The target is a phosphoesterase from the Thermococci, a class of archaea.

Target sequence: MKVGVLSDTHIPKAYFPPQIFEFLKKRNVQYIIHAGDITSKEFLEKLEEVAPVIAVKGNMDRIDLPEEEKIEIGNFSILILHGHQFLSLNLDNLTYKALEEEVDILVFGHTHRPYYNVVRSYGREIILLNPGSPTLPRMSEPTFAILEVSNEDIDVHFYNVFSL

Starting binder, a 91-residue miniprotein: QEELITKEELKEKLEEFLEYLEKYGGSSGSARVSSKGLNYSSFSKEDLKKFLVNMFVGYFFDDEPEEYQEKLKEQILKSESFEEFIKYLKQ

Predicted complex (target, then binder):
Amino acid sequence: MKVGVLSDTHIPKAYFPPQIFEFLKKRNVQYIIHAGDITSKEFLEKLEEVAPVIAVKGNMDRIDLPEEEKIEIGNFSILILHGHQFLSLNLDNLTYKALEEEVDILVFGHTHRPYYNVVRSYGREIILLNPGSPTLPRMSEPTFAILEVSNEDIDVHFYNVFSL
Amino acid sequence: QEELITKEELKEKLEEFLEYLEKYGGSSGSARVSSKGLNYSSFSKEDLKKFLVNMFVGYFFDDEPEEYQEKLKEQILKSESFEEFIKYLKQ
């Protein structure tokens, strides 16, 4: 199973290259996670044409969206939030939130930078994931991610928009 | 009528922007981004212009009012300097 992971697209302020839509379609993603700062309902509807979208509200969004979403894909539970809710977006705060919510993966955004870390804490293994921004990166490449969920594994793949 | 960025300023910022694109076009950080090198040839010229003008203005002028940013994008898109920049990237 393949899941597209986007964040901080900021449409229509930024431009979303059609090559990203084509890439997600060719990879047969079954869901799209959007970790917030979308920002238009029209863009969200275009993403829905590719696959069902699970989206959360970022600090720049005015669409009626949940602050957080918790989903299950395969044997893995995933928490999705934007990250503007934290005074400081650091390893301890992210790890504690994932432990409190009892999830295997925490997907966040807000920074416009790709981030991947695996943390082992209190007998748990937690993946912390930010896909970055495909349109307005900050001190990083323009990126998004795809999760590949197999029977007992999750693989995280980052893609540079300039290398699709 | 009013020029929001001079030709000289635009050229300087485009050179800085090129350095940014080259610096962040490869793998970085604790999470590896897979990159086989920059390949702008897969973009149509029009798509690349739209993509990069928005990224450029976001990089240098994000603190300016939205109306100012939009007018600046229009000026840059019509400039010879940006046209040459796009030609350089696509060769």

The binding site consists mostly of loops and draws on several stretches of the target, including Lys13 to Gln19, Pro137 to Pro142 and the C-terminal segment around Phe162. The binder meets it chiefly with its first two helices and the long loop between them. All structures and effects described here come from computed predictions of the interface, not from measurement. Each design makes one edit to the parent sequence, meaning the highest-ranked sequence up to that point.

The first design, V33Y in the binder's long loop, ranks about level with the parent sequence. Val33 only grazes target Phe158, whereas tyrosine lies against that ring and against target Pro114 and Glu141. The added contact brings no clear benefit, and valine stays.

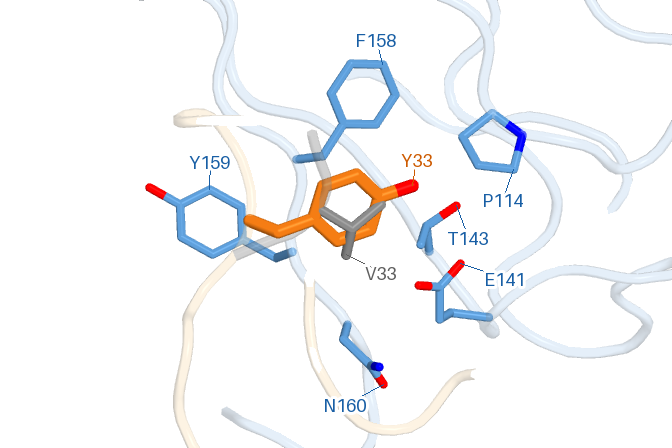
V33Y near target Pro114, Glu141 and Phe158, with the old side chain in gray, the new one in orange and target residues in blue. Each close-up shows one of several predicted models, with close polar atoms joined by dashes; the discussion ignores those that don't recur across predictions.

With R32Y, one position earlier, predicted binding is stronger. Arg32 makes only marginal contact with target Phe158. Tyr32 rests against target Pro114, Tyr115, Tyr116 and Phe158 and hydrogen bonds to the backbone of the first two. Nearby, binder Ser30 gains a backbone hydrogen bond to target Glu141, and binder Val33 meets target Pro114. A ring with a polar tip probably suits this aromatic patch better than a flexible, charged chain does. This design becomes the parent sequence.

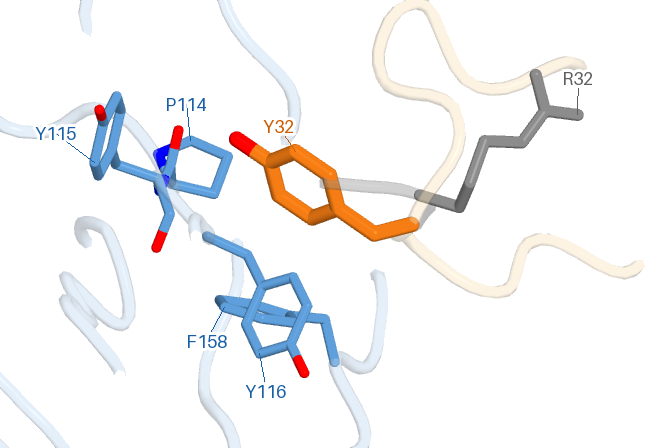
R32Y with target Pro114, Tyr115, Tyr116 and Phe158.

G29N, in the same loop, leaves predicted binding essentially unchanged. Both residues hydrogen bond to target Glu141 through the binder's backbone, which requires no particular side chain. Binder Ser30 and Val33 lose their contacts with that glutamate at little apparent cost. Glycine is retained.

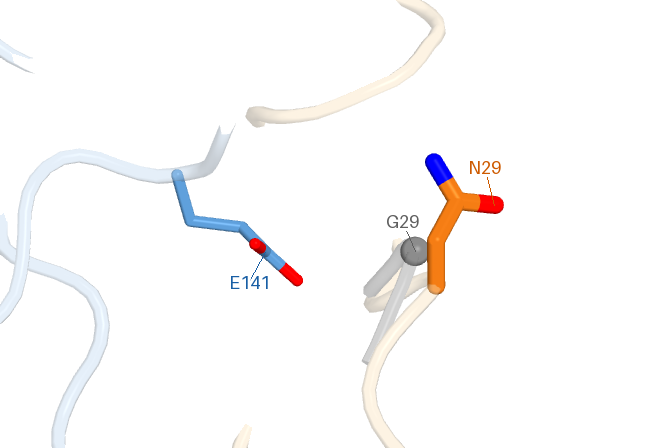
G29N beside target Glu141.

The Y24V design, edited in helix 1, is expected to be a weaker binder. Tyr24 lies along target Met139, Ser140 and Glu141 and hydrogen bonds to the Met139 backbone. Valine keeps the Ser140 and Glu141 contacts and a backbone hydrogen bond to target Asn160, but it no longer reaches Met139. Binder Tyr32 also loses its bond to target Tyr115, and binder Val33 its contact with target Pro114. The reach of tyrosine seems to matter here, and the edit is dropped.

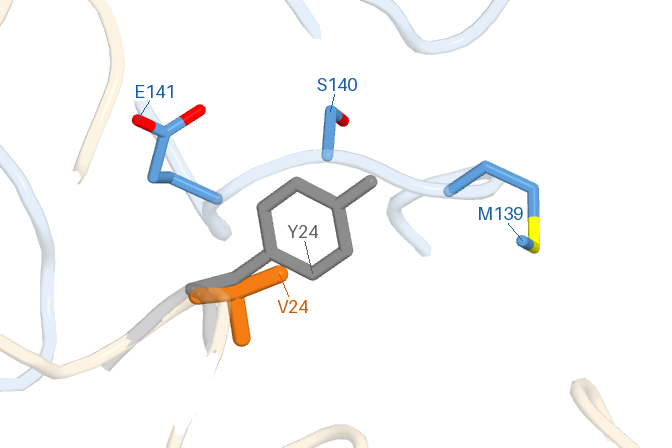
Y24V with target Met139, Ser140 and Glu141.

One helical turn earlier, Y20N makes no appreciable difference to the ranking. Tyr20 hydrogen bonds to the backbone of target Ser140, while asparagine finds no lasting partner on the target. The bonds from binder Ser30 to target Glu141 and from binder Tyr32 to target Tyr115 also disappear, and binder Phe51 gains contact with target Pro142. Either these bonds contribute little or the new contact offsets them. The parent sequence stands.

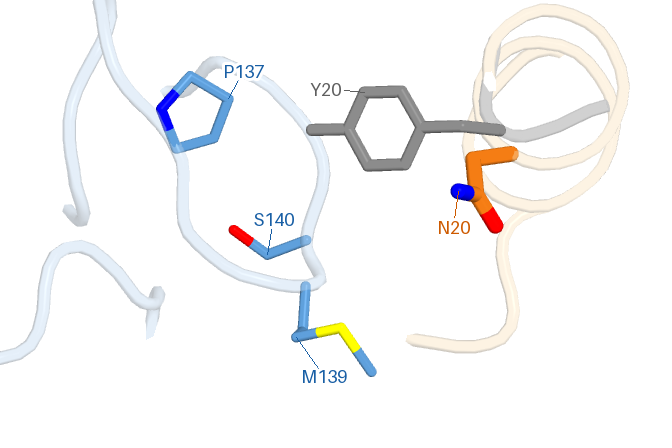
Y20N near target Pro137, Met139 and Ser140.

D47L, in helix 2, is predicted to diminish binding sharply. Asp47 hydrogen bonds to target Tyr15 and sits against both that residue and target Pro18. With leucine, the binder cannot be placed reliably on the target, so its new contacts are unknown. A plausible cause is that leucine, though similar in shape, has no side-chain oxygen to accept the bond. Aspartate stays.

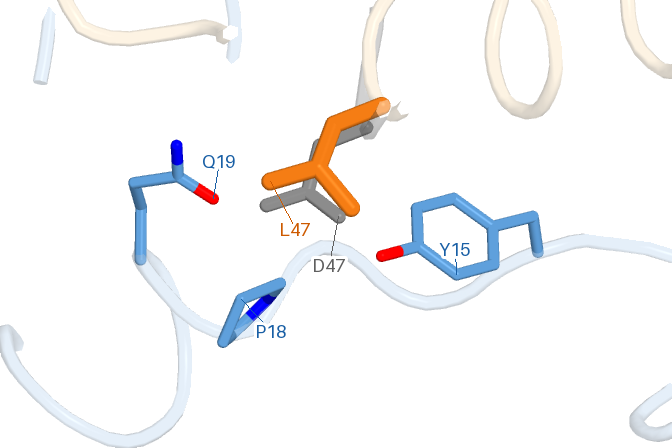
D47L with target Tyr15, Pro18 and Gln19.

Back in the long loop, K36Q ranks alongside the parent sequence and is not kept. The backbone of Lys36 hydrogen bonds to target Ser163, which glutamine only brushes. Neither that bond nor the positive charge appears essential.

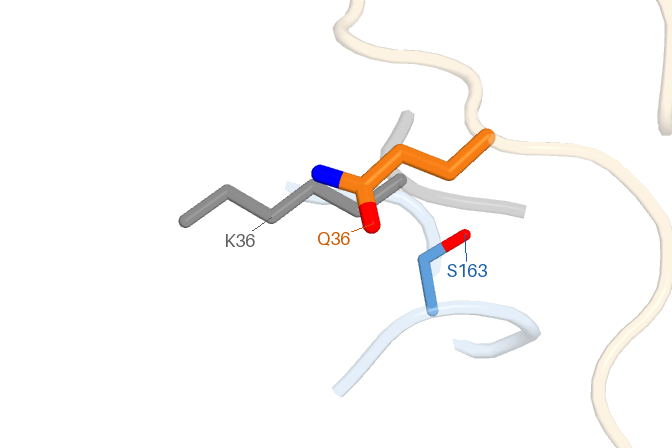
K36Q beside target Ser163.

Predicted binding is far weaker with F51R, in helix 2. Phe51 sits among target Tyr15, Pro17, Val161 and Phe162, bridging two stretches of the site. The arginine design yields no trustworthy model of the complex. Burying a charge among these largely nonpolar groups would be costly, which probably explains the result. The edit is discarded.

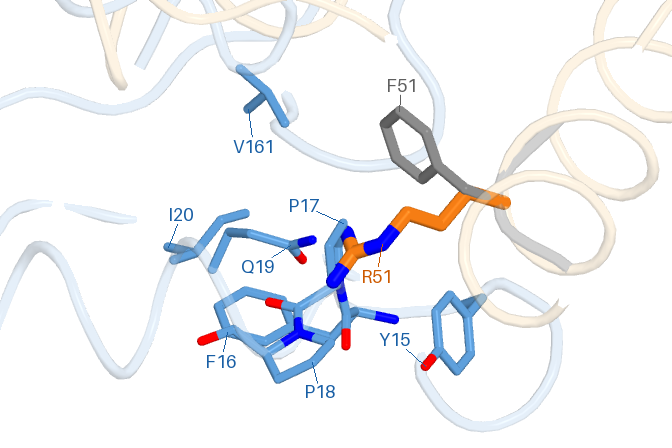
F51R, laid onto the pose of the parent sequence, with target Tyr15 to Ile20 and Val161.

The loop edit G37S has a negligible effect on predicted binding. Gly37 lies at the fringe of target Phe162 and Ser163, and serine makes only faint contact with Ser163. A small side chain seems to be tolerated without adding anything, so glycine remains.

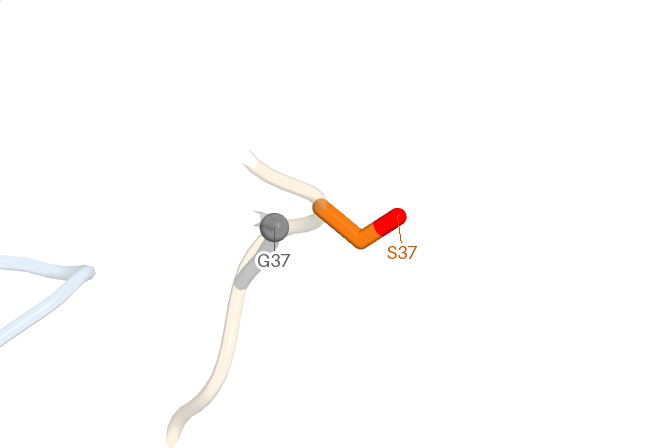
G37S, with no target residue close enough to be drawn.

The design carrying L52W, in helix 2, ranks much lower than the parent sequence. Leu52 is one of several binder side chains gathered around target Phe162. With tryptophan, the binder's placement is too uncertain for its contacts to be read. The new side chain is still hydrophobic, so bulk is the likelier problem: it may crowd Phe162 or the binder's own core. Leucine is retained.

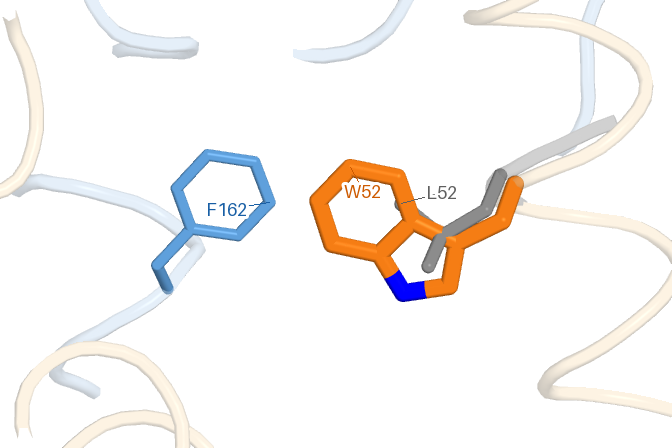
L52W beside target Phe162.

D47A returns to position 47 and gives weaker predicted binding, though the drop is smaller than with leucine. Alanine cannot reproduce the side-chain hydrogen bond to target Tyr15, and the modelled complex is again unreliable. Together, the two replacements suggest that the carboxylate is useful and that a larger nonpolar group adds a further penalty. Asp47 stays.

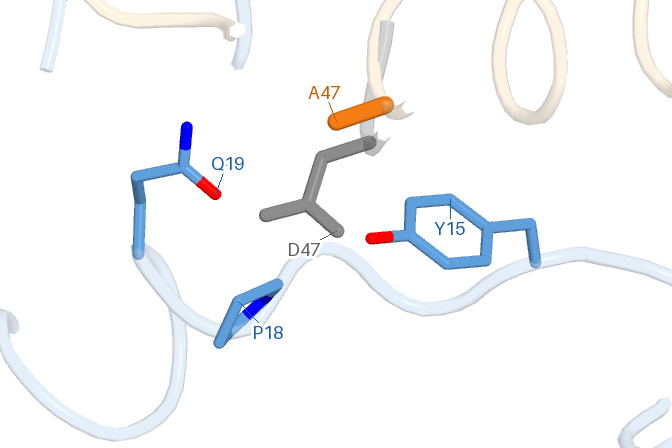
D47A with target Tyr15, Pro18 and Gln19.

Y40F, in the long loop, is predicted to boost binding greatly. The edit removes only a hydroxyl, and both rings lie against target Phe162. The contacts change elsewhere: binder Tyr20 and Tyr24 now also meet Phe162, and binder Tyr32 gains a hydrogen bond to the backbone of target Tyr116. A backbone bond between binder Ser34 and target Phe158 is lost. The hydroxyl may have been poorly accommodated in this nonpolar cluster, which could close more snugly without it. The new parent sequence carries R32Y/Y40F.

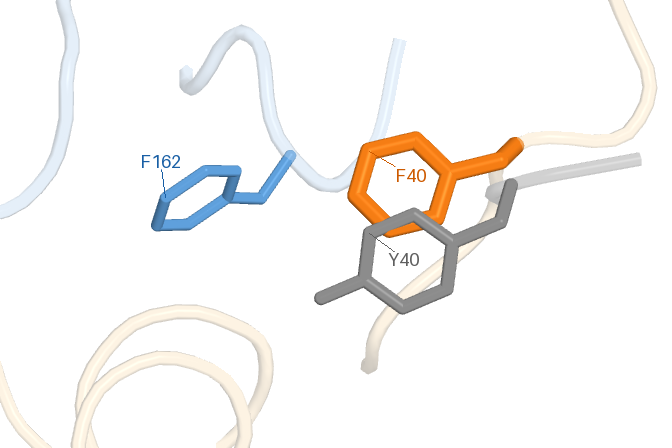
Y40F beside target Phe162.

Adding F51Y gives a design that is expected to be a stronger binder. In the parent sequence, Phe51 contacts target Pro17, Val161 and Phe162. Tyrosine keeps the first two, exchanges Phe162 for target Tyr15, and hydrogen bonds to the backbone of target Pro134. Unlike arginine, it preserves an uncharged ring, and its hydroxyl finds a partner, which probably accounts for the gain. The edit joins the parent sequence.

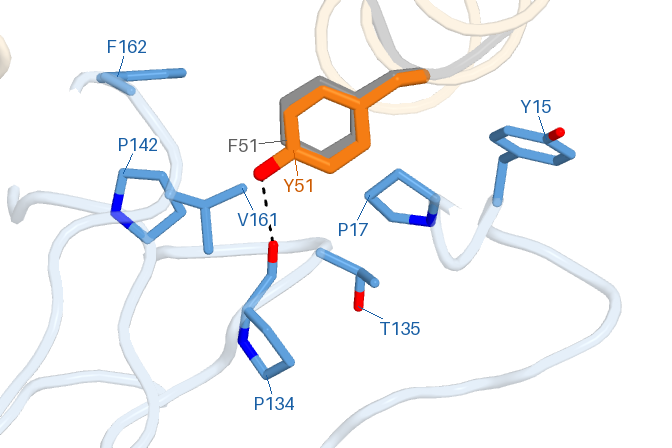
F51Y with target Tyr15, Pro17, Pro134, Val161 and Phe162.

Farther along helix 2, G58N leaves the ranking much as it was. Asparagine settles against target Leu136, which glycine scarcely reaches. A polar amide may gain little from a nonpolar neighbor, and the edit is not carried forward.

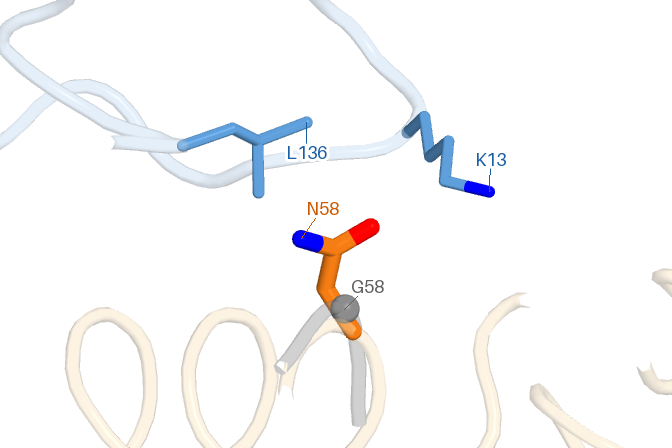
G58N near target Lys13 and Leu136.

Predicted binding is about the same with S34I, in the long loop. Serine and isoleucine both merely skim target Phe158, Asn160 and Ser163, so the added hydrophobic surface appears to go unused. Serine stays.

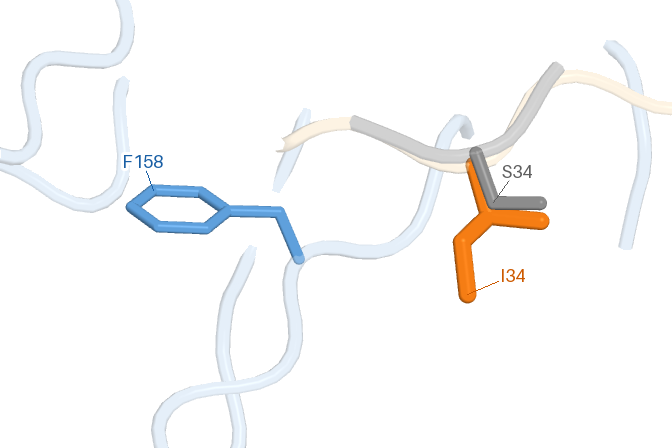
S34I near target Phe158.

S42N, shortly before helix 2, ranks on a par with the parent sequence and is set aside. Either residue hydrogen bonds to target Gln19 through its own backbone, which may be why exchanging these small polar side chains matters so little.

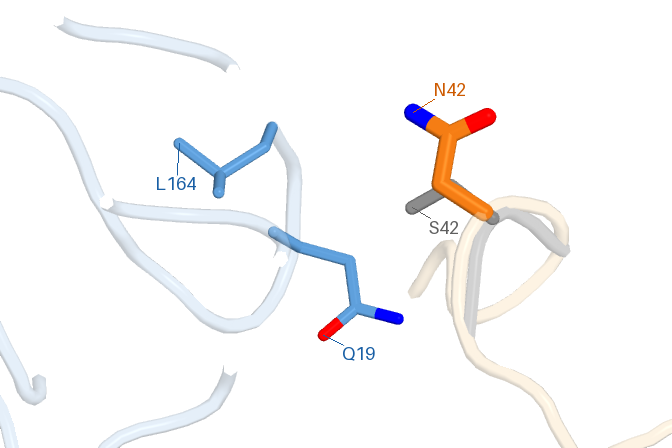
S42N with target Gln19 and Leu164.

The best design overall is R32Y/Y40F/F51Y. It ranks far higher than the starting binder, and its interface is predicted with confidence.

Final sequence: QEELITKEELKEKLEEFLEYLEKYGGSSGSAYVSSKGLNFSSFSKEDLKKYLVNMFVGYFFDDEPEEYQEKLKEQILKSESFEEFIKYLKQ

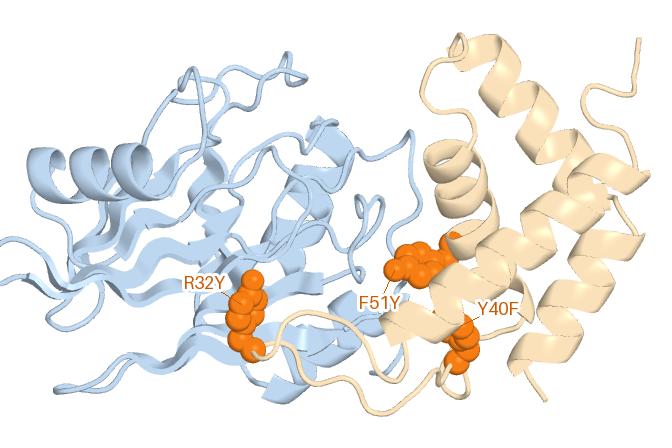
The final complex, with the target in pale blue, the binder in pale orange and the side chains changed by R32Y/Y40F/F51Y as orange spheres.

Against this target, the predictions favor a well-fitted hydrophobic enclosure for target Phe162, formed here by binder Tyr20, Leu21, Tyr24, Leu38, Phe40 and Met55. Phenylalanine is strongly preferred to tyrosine at binder position 40, while position 20 tolerates asparagine. Tyrosine is favored at three binder positions where it combines ring contacts with a hydrogen bond to the target backbone: 24 beside Met139, 32 on the Pro114 to Tyr116 patch, and 51 reaching Pro134. Binder position 47 does best with aspartate, which can hydrogen bond to target Tyr15.

The predictions disfavor a positive charge at binder position 51, a side chain as bulky as tryptophan at 52, nonpolar replacements at 47 and a short side chain at 24. They are largely indifferent to the edits tried at 29, 33, 34, 36, 37, 42 and 58, where the original residues meet the target lightly or through their backbone when tested.